# Antibody Fv variants against a HicA family toxin

The target is a HicA family toxin from a type II toxin-antitoxin system of Pseudomonadota. The site spans strands rich in lysine and arginine, their adjoining loops, and a partly hydrophobic helical surface.

Target sequence: MYNIQKKRKGKQKCLPYGYNTWQGGAVKQSEFRRWLESQGVDVTNGTNHLKLRYHDKRSVMPRHPGDEIKDTLRKAILKQLGLN

Starting Fv: VH: EVQLVESGGGLVQPGGSLRLSCAASGFTLSNYDMNWVRQAPGKGLEWVGEILSSAKSYTTHYAESVKGRFTISRDDSKNSLYLQMNSLKTEDTAVYYCAREPVDPKDTGDPNADYAPWGQGTTVTVSS VL: DIVMTQTPLSLSVTPGQPASISCKSSQSLLTALGVNLLNWVLQKPGQSPQRLIYEASNRFSGVPDRFSGSGSGTDFTLKISRVEAEDVGVYYCMQDMGPYTFGQGTKLEIK

Computed backbone of the complex, before any changes:
Amino acid sequence: MYNIQKKRKGKQKCLPYGYNTWQGGAVKQSEFRRWLESQGVDVTNGTNHLKLRYHDKRSVMPRHPGDEIKDTLRKAILKQLGLN
Amino acid sequence: EVQLVESGGGLVQPGGSLRLSCAASGFTLSNYDMNWVRQAPGKGLEWVGEILSSAKSYTTHYAESVKGRFTISRDDSKNSLYLQMNSLKTEDTAVYYCAREPVDPKDTGDPNADYAPWGQGTTVTVSS
Amino acid sequence: DIVMTQTPLSLSVTPGQPASISCKSSQSLLTALGVNLLNWVLQKPGQSPQRLIYEASNRFSGVPDRFSGSGSGTDFTLKISRVEAEDVGVYYCMQDMGPYTFGQGTKLEIK
Repeated sequence: MYNIQKKRKGKQKCLPYGYNTWQGGAVKQSEFRRWLESQGVDVTNGTNHLKLRYHDKRSVMPRHPGDEIKDTLRKAILKQLGLN
Repeated sequence: EVQLVESGGGLVQPGGSLRLSCAASGFTLSNYDMNWVRQAPGKGLEWVGEILSSAKSYTTHYAESVKGRFTISRDDSKNSLYLQMNSLKTEDTAVYYCAREPVDPKDTGDPNADYAPWGQGTTVTVSS
Repeated sequence: DIVMTQTPLSLSVTPGQPASISCKSSQSLLTALGVNLLNWVLQKPGQSPQRLIYEASNRFSGVPDRFSGSGSGTDFTLKISRVEAEDVGVYYCMQDMGPYTFGQGTKLEIK
């Protein structure tokens, strides 16, 4: 598969950095959590899921630190939190 | 065993101030996010605000109806939660409850962490 | 704010019969993970509220299995398979997607 990664580039808002440059593929839950917290997302434990809160937006993510967060899920969570 | 007890309610005139307390027992308050919820006489429940755990730097959020007038704080050394109410209005008349947000017992080491207790409430009446 | 609308507002049930309460939200409560951020709360007469259901369908510990929650997105239902005298009270749905808001409540009474 090669690199006509069509979508990603020109129109993305520039976050300060690392996040805009994350390559495709999956990220570990623990890495994504740490990045979310660095952006000001509140992460609390729920019974089945981690609960995410950013300003007045909320979402959830997988609970286990070793879980793989696929790129489509990561992007959907970011969109739901308003972090695009 | 796990208990929340509100106190500090009473009669106050419009424009006045009142401070409510919520004493927690049977659990370590610093591990939990806490809520204030109120219920006007004969009416339903209305969320007032929250204060997050110590791990989240005690971040607070408020309902629009009380923003700028109410302040939530906690003193984990006294295992207590507080609601400071200023510039009170007649529509603030209600029973005020404190409530604990549950969490996964596995993440806190508390076997009762998934319990979501509410206090018995304390009554605030704002009347001229 | 997300508006929560309950129907009916009052319900009288013969003991042993089922009950069903509807809750509709003005916005979807479905998260990207496929979890609905909807709770059910019961306030028995003269008591403080207690949570019954979280994430639309999960019972809190100690809640009898005759209580069940279902639904997704904007439409949710609480069912009691066989109403008992101790189930009397006011039932509220509560959303956890934005700042918490409650439905107006459904009063359950025994005939």

All structures and binding effects described here come from prediction, not from experiment. The prefixes H: and L: mark the antibody's heavy and light chains, unprefixed residues belong to the target, and numbering is sequential along each chain. Each variant is built on and compared with the current lead, initially the starting Fv.

## 1. Edits across CDR-L1 and CDR-L3

This variant has threonine in place of L:Leu30, isoleucine in place of L:Val35, aspartate in place of L:Leu37 and glutamine in place of L:Asp96. Predicted affinity is much lower.

In the lead, L:Val35 rests against His49 and Val60, while L:Asp96 pairs with Lys51 and Arg58. The variant cannot be placed reliably on the target. A new charge near hydrophobic Val60 may be costly, but no edit can be blamed individually.

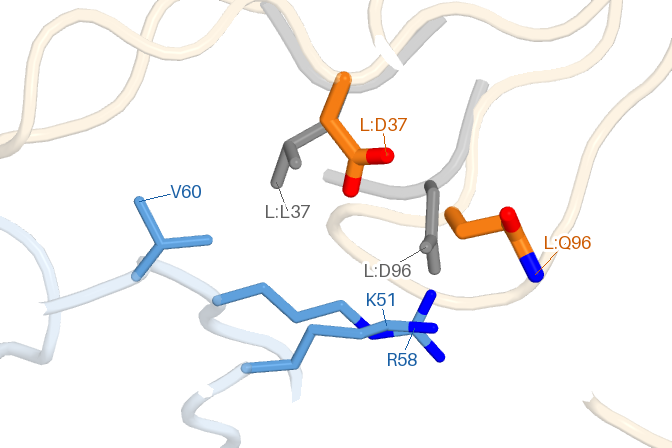
Glutamine in place of L:Asp96 and aspartate in place of L:Leu37 are overlaid on the earlier pose, with old side chains gray, new ones orange, and target Lys51, Arg58 and Val60 blue. Each close-up shows one of several predicted models, with close polar atoms joined by dashes; the text follows the consensus of the predictions, so the two can differ.

## 2. H:Glu50 and L:Tyr54

With aspartate in place of H:Glu50 and arginine in place of L:Tyr54, predicted affinity is essentially unchanged, and the lead stays.

The shorter acid in CDR-H2 still forms salt bridges with Arg53 and Arg58. The framework arginine largely gives up the tyrosine's contact with Thr47, perhaps offset by H:Asp104 meeting that residue and H:Lys56 hydrogen-bonding to Thr44.

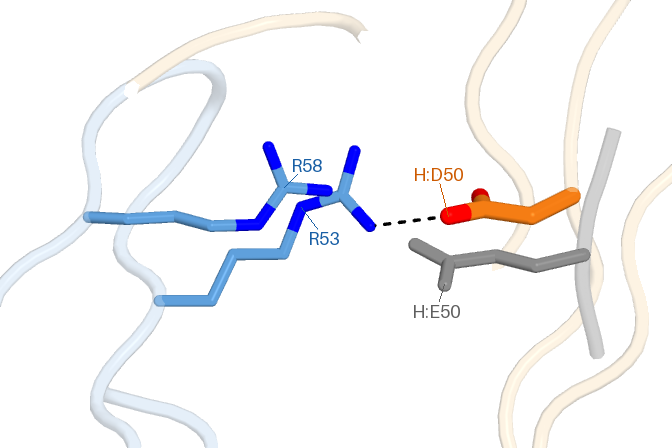
Aspartate in place of H:Glu50 is shown with target Arg53 and Arg58.

## 3. Edits in four loops

The edits are tyrosine in place of H:Glu50, isoleucine in place of H:Val103, asparagine in place of L:Thr31 and phenylalanine in place of L:Tyr100. The calculation strongly disfavors them.

They remove the acid facing Arg53 and Arg58 and alter side chains lying against Arg58, Ser59 and Val60. No dependable binding geometry emerges, so the cause remains unresolved.

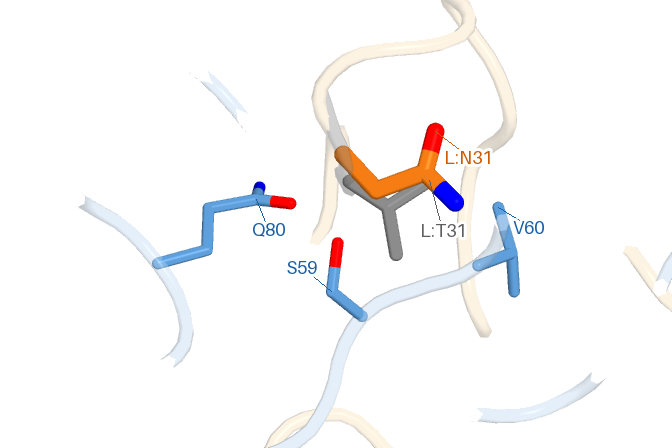
Asparagine in place of L:Thr31 appears with target Ser59, Val60 and Gln80.

## 4. L:Asp96

Glycine in place of L:Asp96 scores about level with the current lead and is not kept.

Salt bridges to Lys51 and Arg58 disappear, as does a backbone hydrogen bond with Arg58. These interactions apparently add little net benefit, possibly because pairing charges also means stripping water from them.

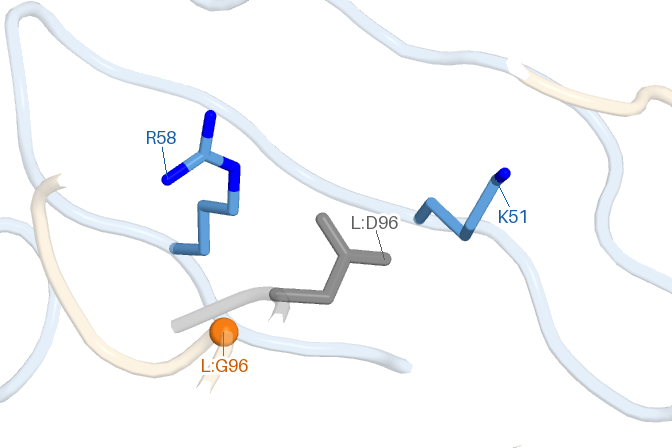
Glycine in place of L:Asp96 is shown with target Lys51 and Arg58.

## 5. L:Asp96 and L:Tyr100

Glutamate in place of L:Asp96, together with arginine in place of L:Tyr100, gives a predicted gain. This variant becomes the current lead.

Within CDR-L3, the glutamate retains only the Lys51 salt bridge. The arginine loses the tyrosine's packing against Arg58 and brings a like charge near Lys51. Elsewhere, H:Lys56 now touches Val43. These contacts do not readily explain the gain.

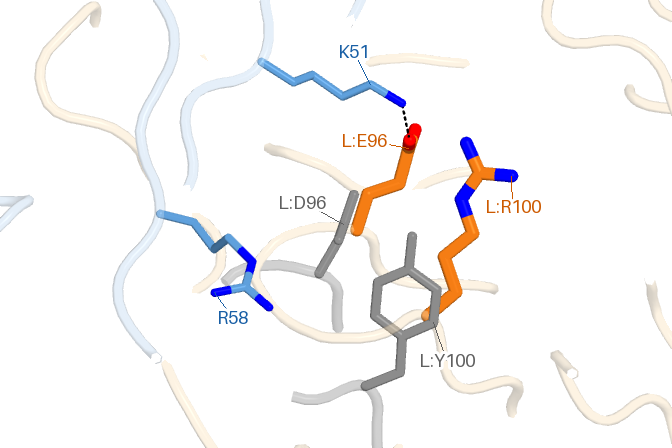
Glutamate in place of L:Asp96 and arginine in place of L:Tyr100 appear with target Lys51 and Arg58.

## 6. H:Lys56

With leucine in place of H:Lys56, the modelled interaction gets much stronger, and the edit is carried forward.

The CDR-H2 lysine touches Val43 but also lies near positively charged Arg33. Leucine makes no persistent target contact, so relief of repulsion is a likelier explanation than new packing. H:Asp33 also gains a hydrogen bond to Thr44 and takes over the Lys51 salt bridge from L:Glu96.

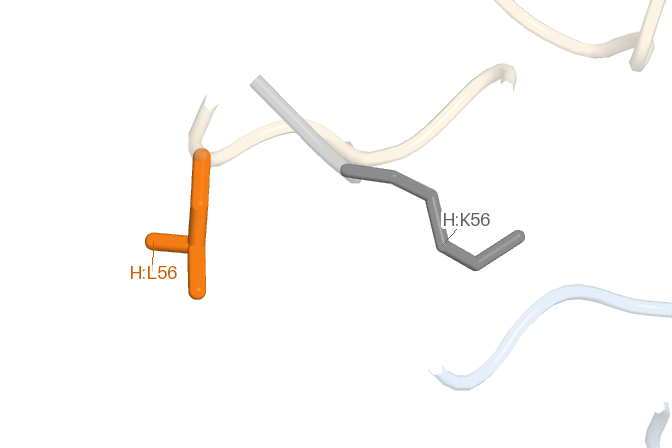
Leucine in place of H:Lys56 is shown with the earlier binder overlaid on the new pose.

## 7. L:Val35

Tyrosine in place of L:Val35 brings a large predicted loss.

Valine fits against His49 and Val60, whereas tyrosine meets Asn48 and His49. Nearby, L:Leu30 loses its backbone hydrogen bond to Gln80 and L:Ala32 leaves Ile77. The bulky ring probably unseats CDR-L1 from the target helix.

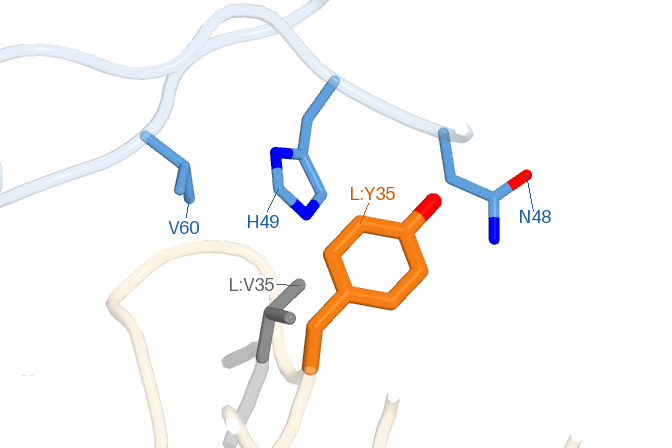
Tyrosine in place of L:Val35 appears with target Asn48, His49 and Val60.

## 8. Heavy-chain edits with L:Ala32

This variant combines glycine in place of H:Glu50, threonine in place of H:Val103, asparagine in place of H:Asp104 and tyrosine in place of L:Ala32. It scores far below the current lead.

Its placement is too uncertain to assign contacts. In the lead, L:Ala32 sits against helical Ala76 and Ile77, where tyrosine may not fit. Acids facing Arg53, Arg58 and Arg63 also disappear, so crowding is only one candidate.

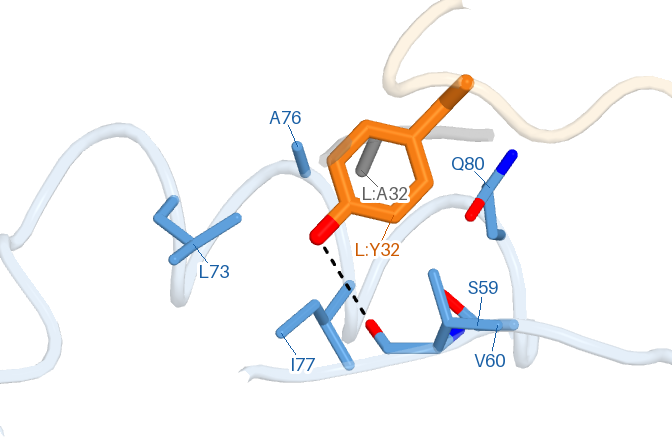
Tyrosine in place of L:Ala32 is shown with target Ser59, Val60, Leu73, Ala76, Ile77 and Gln80.

## 9. L:Gly98

Proline in place of L:Gly98 is strongly disfavored by the calculation.

Glycine only grazes Asp56 and Arg58, and the proline variant adds a backbone hydrogen bond to Arg58. However, the Fv shifts, and despite new contacts elsewhere, H:Asp33 loses its Thr44 packing and its salt bridges to Lys51 and Arg53. Proline's restricted backbone may force this rearrangement.

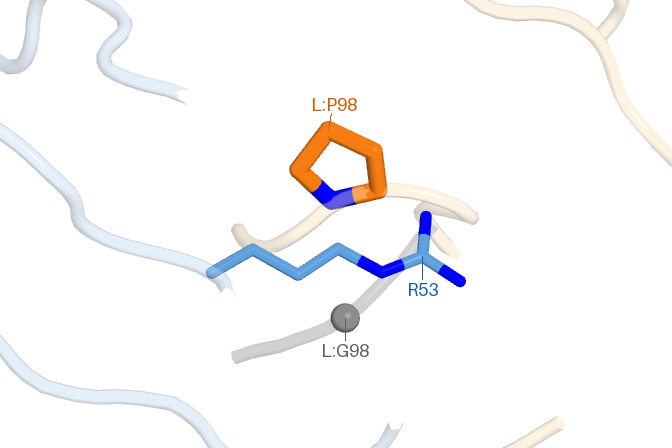
Proline in place of L:Gly98 appears with target Arg53, the earlier binder overlaid on the new pose.

## 10. Edits in CDR-H1, CDR-H3 and CDR-L3

The edits are threonine in place of H:Asp33, glutamate in place of H:Pro102, tryptophan in place of L:Met97 and tyrosine in place of L:Gly98. Predicted affinity is lower.

The glutamate pairs with Lys51, and the aromatic residues add packing against Asp56, Arg58 and Gln80. Threonine, however, loses the aspartate's Thr44 hydrogen bond and salt bridges, while H:Thr59 leaves Asp42. These losses plausibly outweigh the additions.

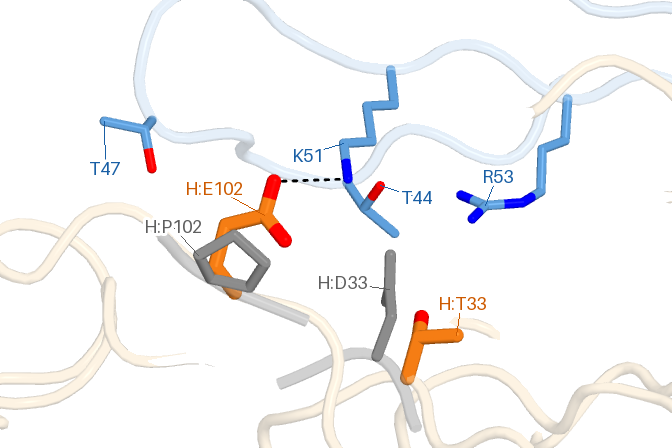
Threonine in place of H:Asp33 and glutamate in place of H:Pro102 appear with target Thr44, Thr47, Lys51 and Arg53.

## 11. H:Val103 and H:Asp104

Threonine in place of H:Val103 and tyrosine in place of H:Asp104 leave the modelled interaction about as strong as before. Neither is kept.

Threonine, similar in shape to valine, still meets Asn45. Tyrosine forfeits the Arg63 salt bridge but preserves packing there and the backbone hydrogen bond with Gly46, suggesting that this CDR-H3 charge is dispensable.

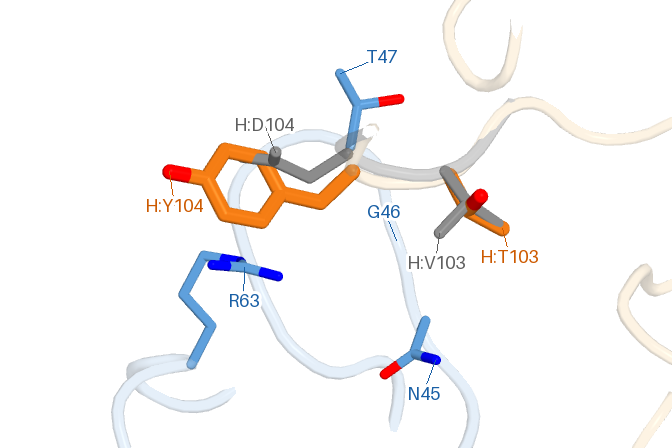
Tyrosine in place of H:Asp104 and threonine in place of H:Val103 appear with target Asn45, Gly46, Thr47 and Arg63.

## 12. Three acids and H:Val103

This variant carries glutamine in place of H:Glu50, serine in place of H:Val103, glutamine in place of H:Asp107 and tyrosine in place of L:Glu55. The predicted loss is large.

In the lead, these heavy-chain acids pair with Arg53, Arg58 and Arg63, and L:Glu55 hydrogen-bonds to Asn48 and His49. Removing so much negative charge opposite a basic surface may be responsible, though no reliable complex is available to check.

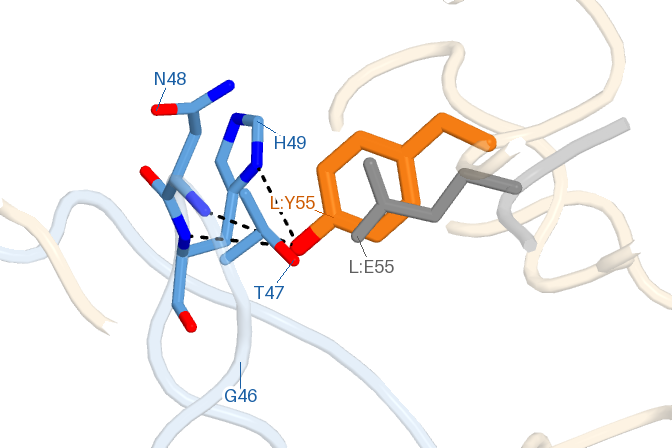
Tyrosine in place of L:Glu55 is shown with target Gly46, Thr47, Asn48 and His49.

## 13. H:Ser53

With arginine in place of H:Ser53, the modelled interaction gets much weaker.

Serine merely brushes Thr44, and arginine does little more at Asn45. The effect looks indirect: H:Asp33 loses its contacts with Thr44 and Lys51, perhaps disturbed by the long, positive side chain.

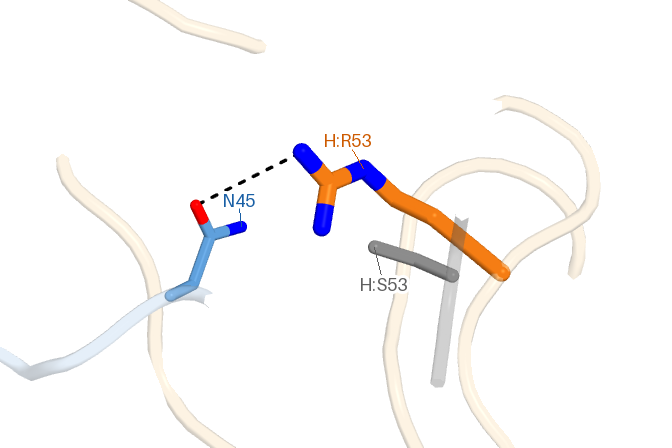
Arginine in place of H:Ser53 appears with target Asn45, the earlier binder overlaid on the new pose.

## 14. L:Thr31

Alanine in place of L:Thr31 scores far below the current lead.

Alanine keeps the contact with Val60 and adds Ser59, so local contacts do not explain the result. Across the interface, H:Asp33 separates from Thr44 and Lys51, which suggests that the threonine helps orient the Fv.

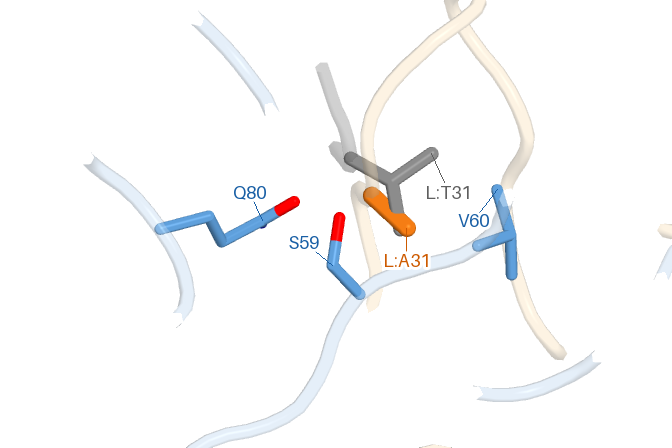
Alanine in place of L:Thr31 is shown with target Ser59, Val60 and Gln80.

## 15. Two edits on each chain

The edits are leucine in place of both H:Asp33 and H:Asp104, asparagine in place of L:Ala32 and histidine in place of L:Asn58. Predicted affinity is much lower.

The leucines touch Thr44 and Thr47 but cannot replace salt bridges to Lys51, Arg53 and Arg63. The new asparagine hydrogen-bonds to Gln80 but loses Ile77, and the histidine makes no lasting contact. Both lost polar interactions and poorer helix packing may contribute.

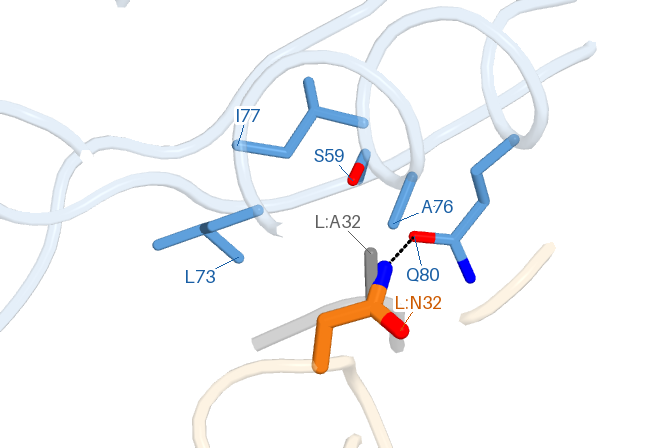
Asparagine in place of L:Ala32 appears with target Ser59, Leu73, Ala76, Ile77 and Gln80.

## 16. L:Leu30

Isoleucine in place of L:Leu30 makes no appreciable difference to predicted affinity, and the lead stays.

This position bonds to Gln80 through its backbone, which either residue supplies. The salt bridge between H:Asp33 and Lys51 disappears without evident cost.

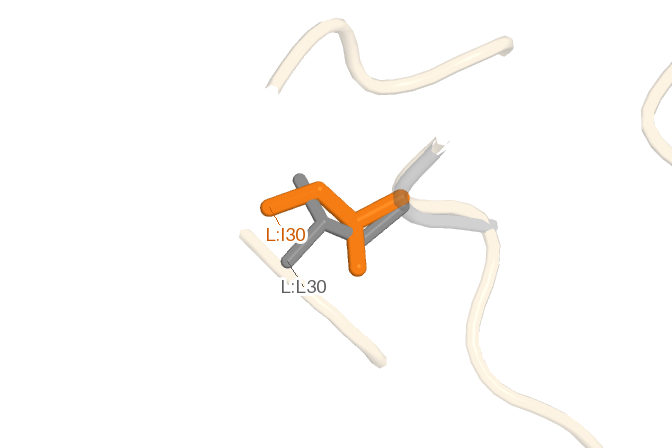
Isoleucine in place of L:Leu30 is shown in close-up.

## 17. CDR-H2 edits with L:Glu96

This variant has leucine in place of H:Glu50, valine in place of H:Ser53, alanine in place of H:Leu56 and aspartate in place of L:Glu96. It is favored by the calculation and becomes the current lead.

H:Leu50 gives up the salt bridges to Arg53 and Arg58 but still lies against Arg53, whose side chain offers nonpolar surface as well as charge. H:Ala56 gains contact with Asp42, while H:Val53 and L:Asp96 remain peripheral. L:Arg100 no longer approaches Lys51, and L:Met97 now meets Gln80. Better packing and less repulsion may explain the gain, but no edit is tested alone.

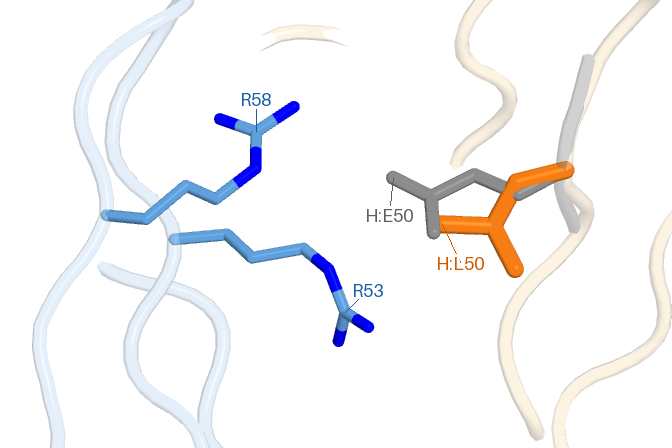
Leucine in place of H:Glu50 is shown with target Arg53 and Arg58.

## The resulting design

Variant 17 ranks best overall, with a confidently modelled interface and predicted affinity far above the start. It carries H:Leu50, H:Val53, H:Ala56 and L:Arg100, with L:Asp96 back at its starting identity.

Final Fv: VH: EVQLVESGGGLVQPGGSLRLSCAASGFTLSNYDMNWVRQAPGKGLEWVGLILVSAASYTTHYAESVKGRFTISRDDSKNSLYLQMNSLKTEDTAVYYCAREPVDPKDTGDPNADYAPWGQGTTVTVSS VL: DIVMTQTPLSLSVTPGQPASISCKSSQSLLTALGVNLLNWVLQKPGQSPQRLIYEASNRFSGVPDRFSGSGSGTDFTLKISRVEAEDVGVYYCMQDMGPRTFGQGTKLEIK

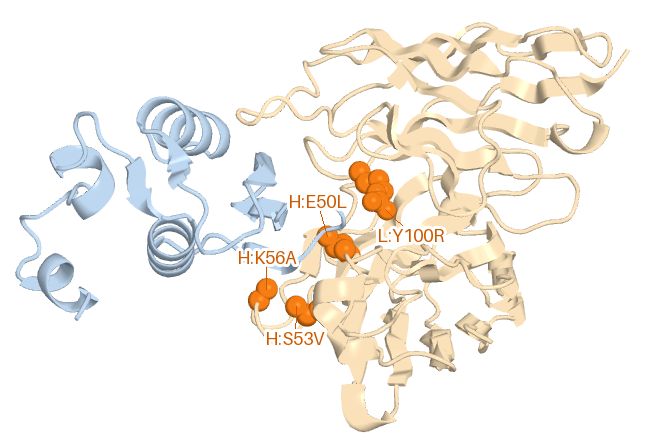
The whole final complex is shown with the target pale blue, the binder pale orange and side chains that differ from the start as orange spheres.

## What this target wants from a binder

On the light chain, the predictions favor a compact, closely fitting CDR-L1. L:Thr31 lies against Ser59 and Val60, small L:Ala32 against the helix, and L:Val35 against His49 and Val60. Hydrophobic L:Leu33, never varied, covers His49, Val60, Met61, Pro62 and Leu73. In CDR-L2, L:Glu55 supplies hydrogen bonds to Asn48 and His49.

On the heavy chain, the favored design places acids opposite the basic surface: H:Asp33 at Thr44 and Arg53, H:Glu101 at Lys51, and H:Asp104 and H:Asp107 at Arg63. Not every salt bridge appears necessary, since variants lacking the charge of H:Glu50, H:Asp104 or L:Asp96 can hold their predicted affinity. Uncharged H:Leu50, H:Leu52, H:Ala56 and H:Thr59 cover Asp42, Thr44 and Arg53.

The predictions argue against lysine at H:56, arginine at H:53, alanine at L:31, tyrosine at L:35 and proline at L:98. They favor keeping both chains seated on the target over adding a local contact that disturbs the rest of the interface.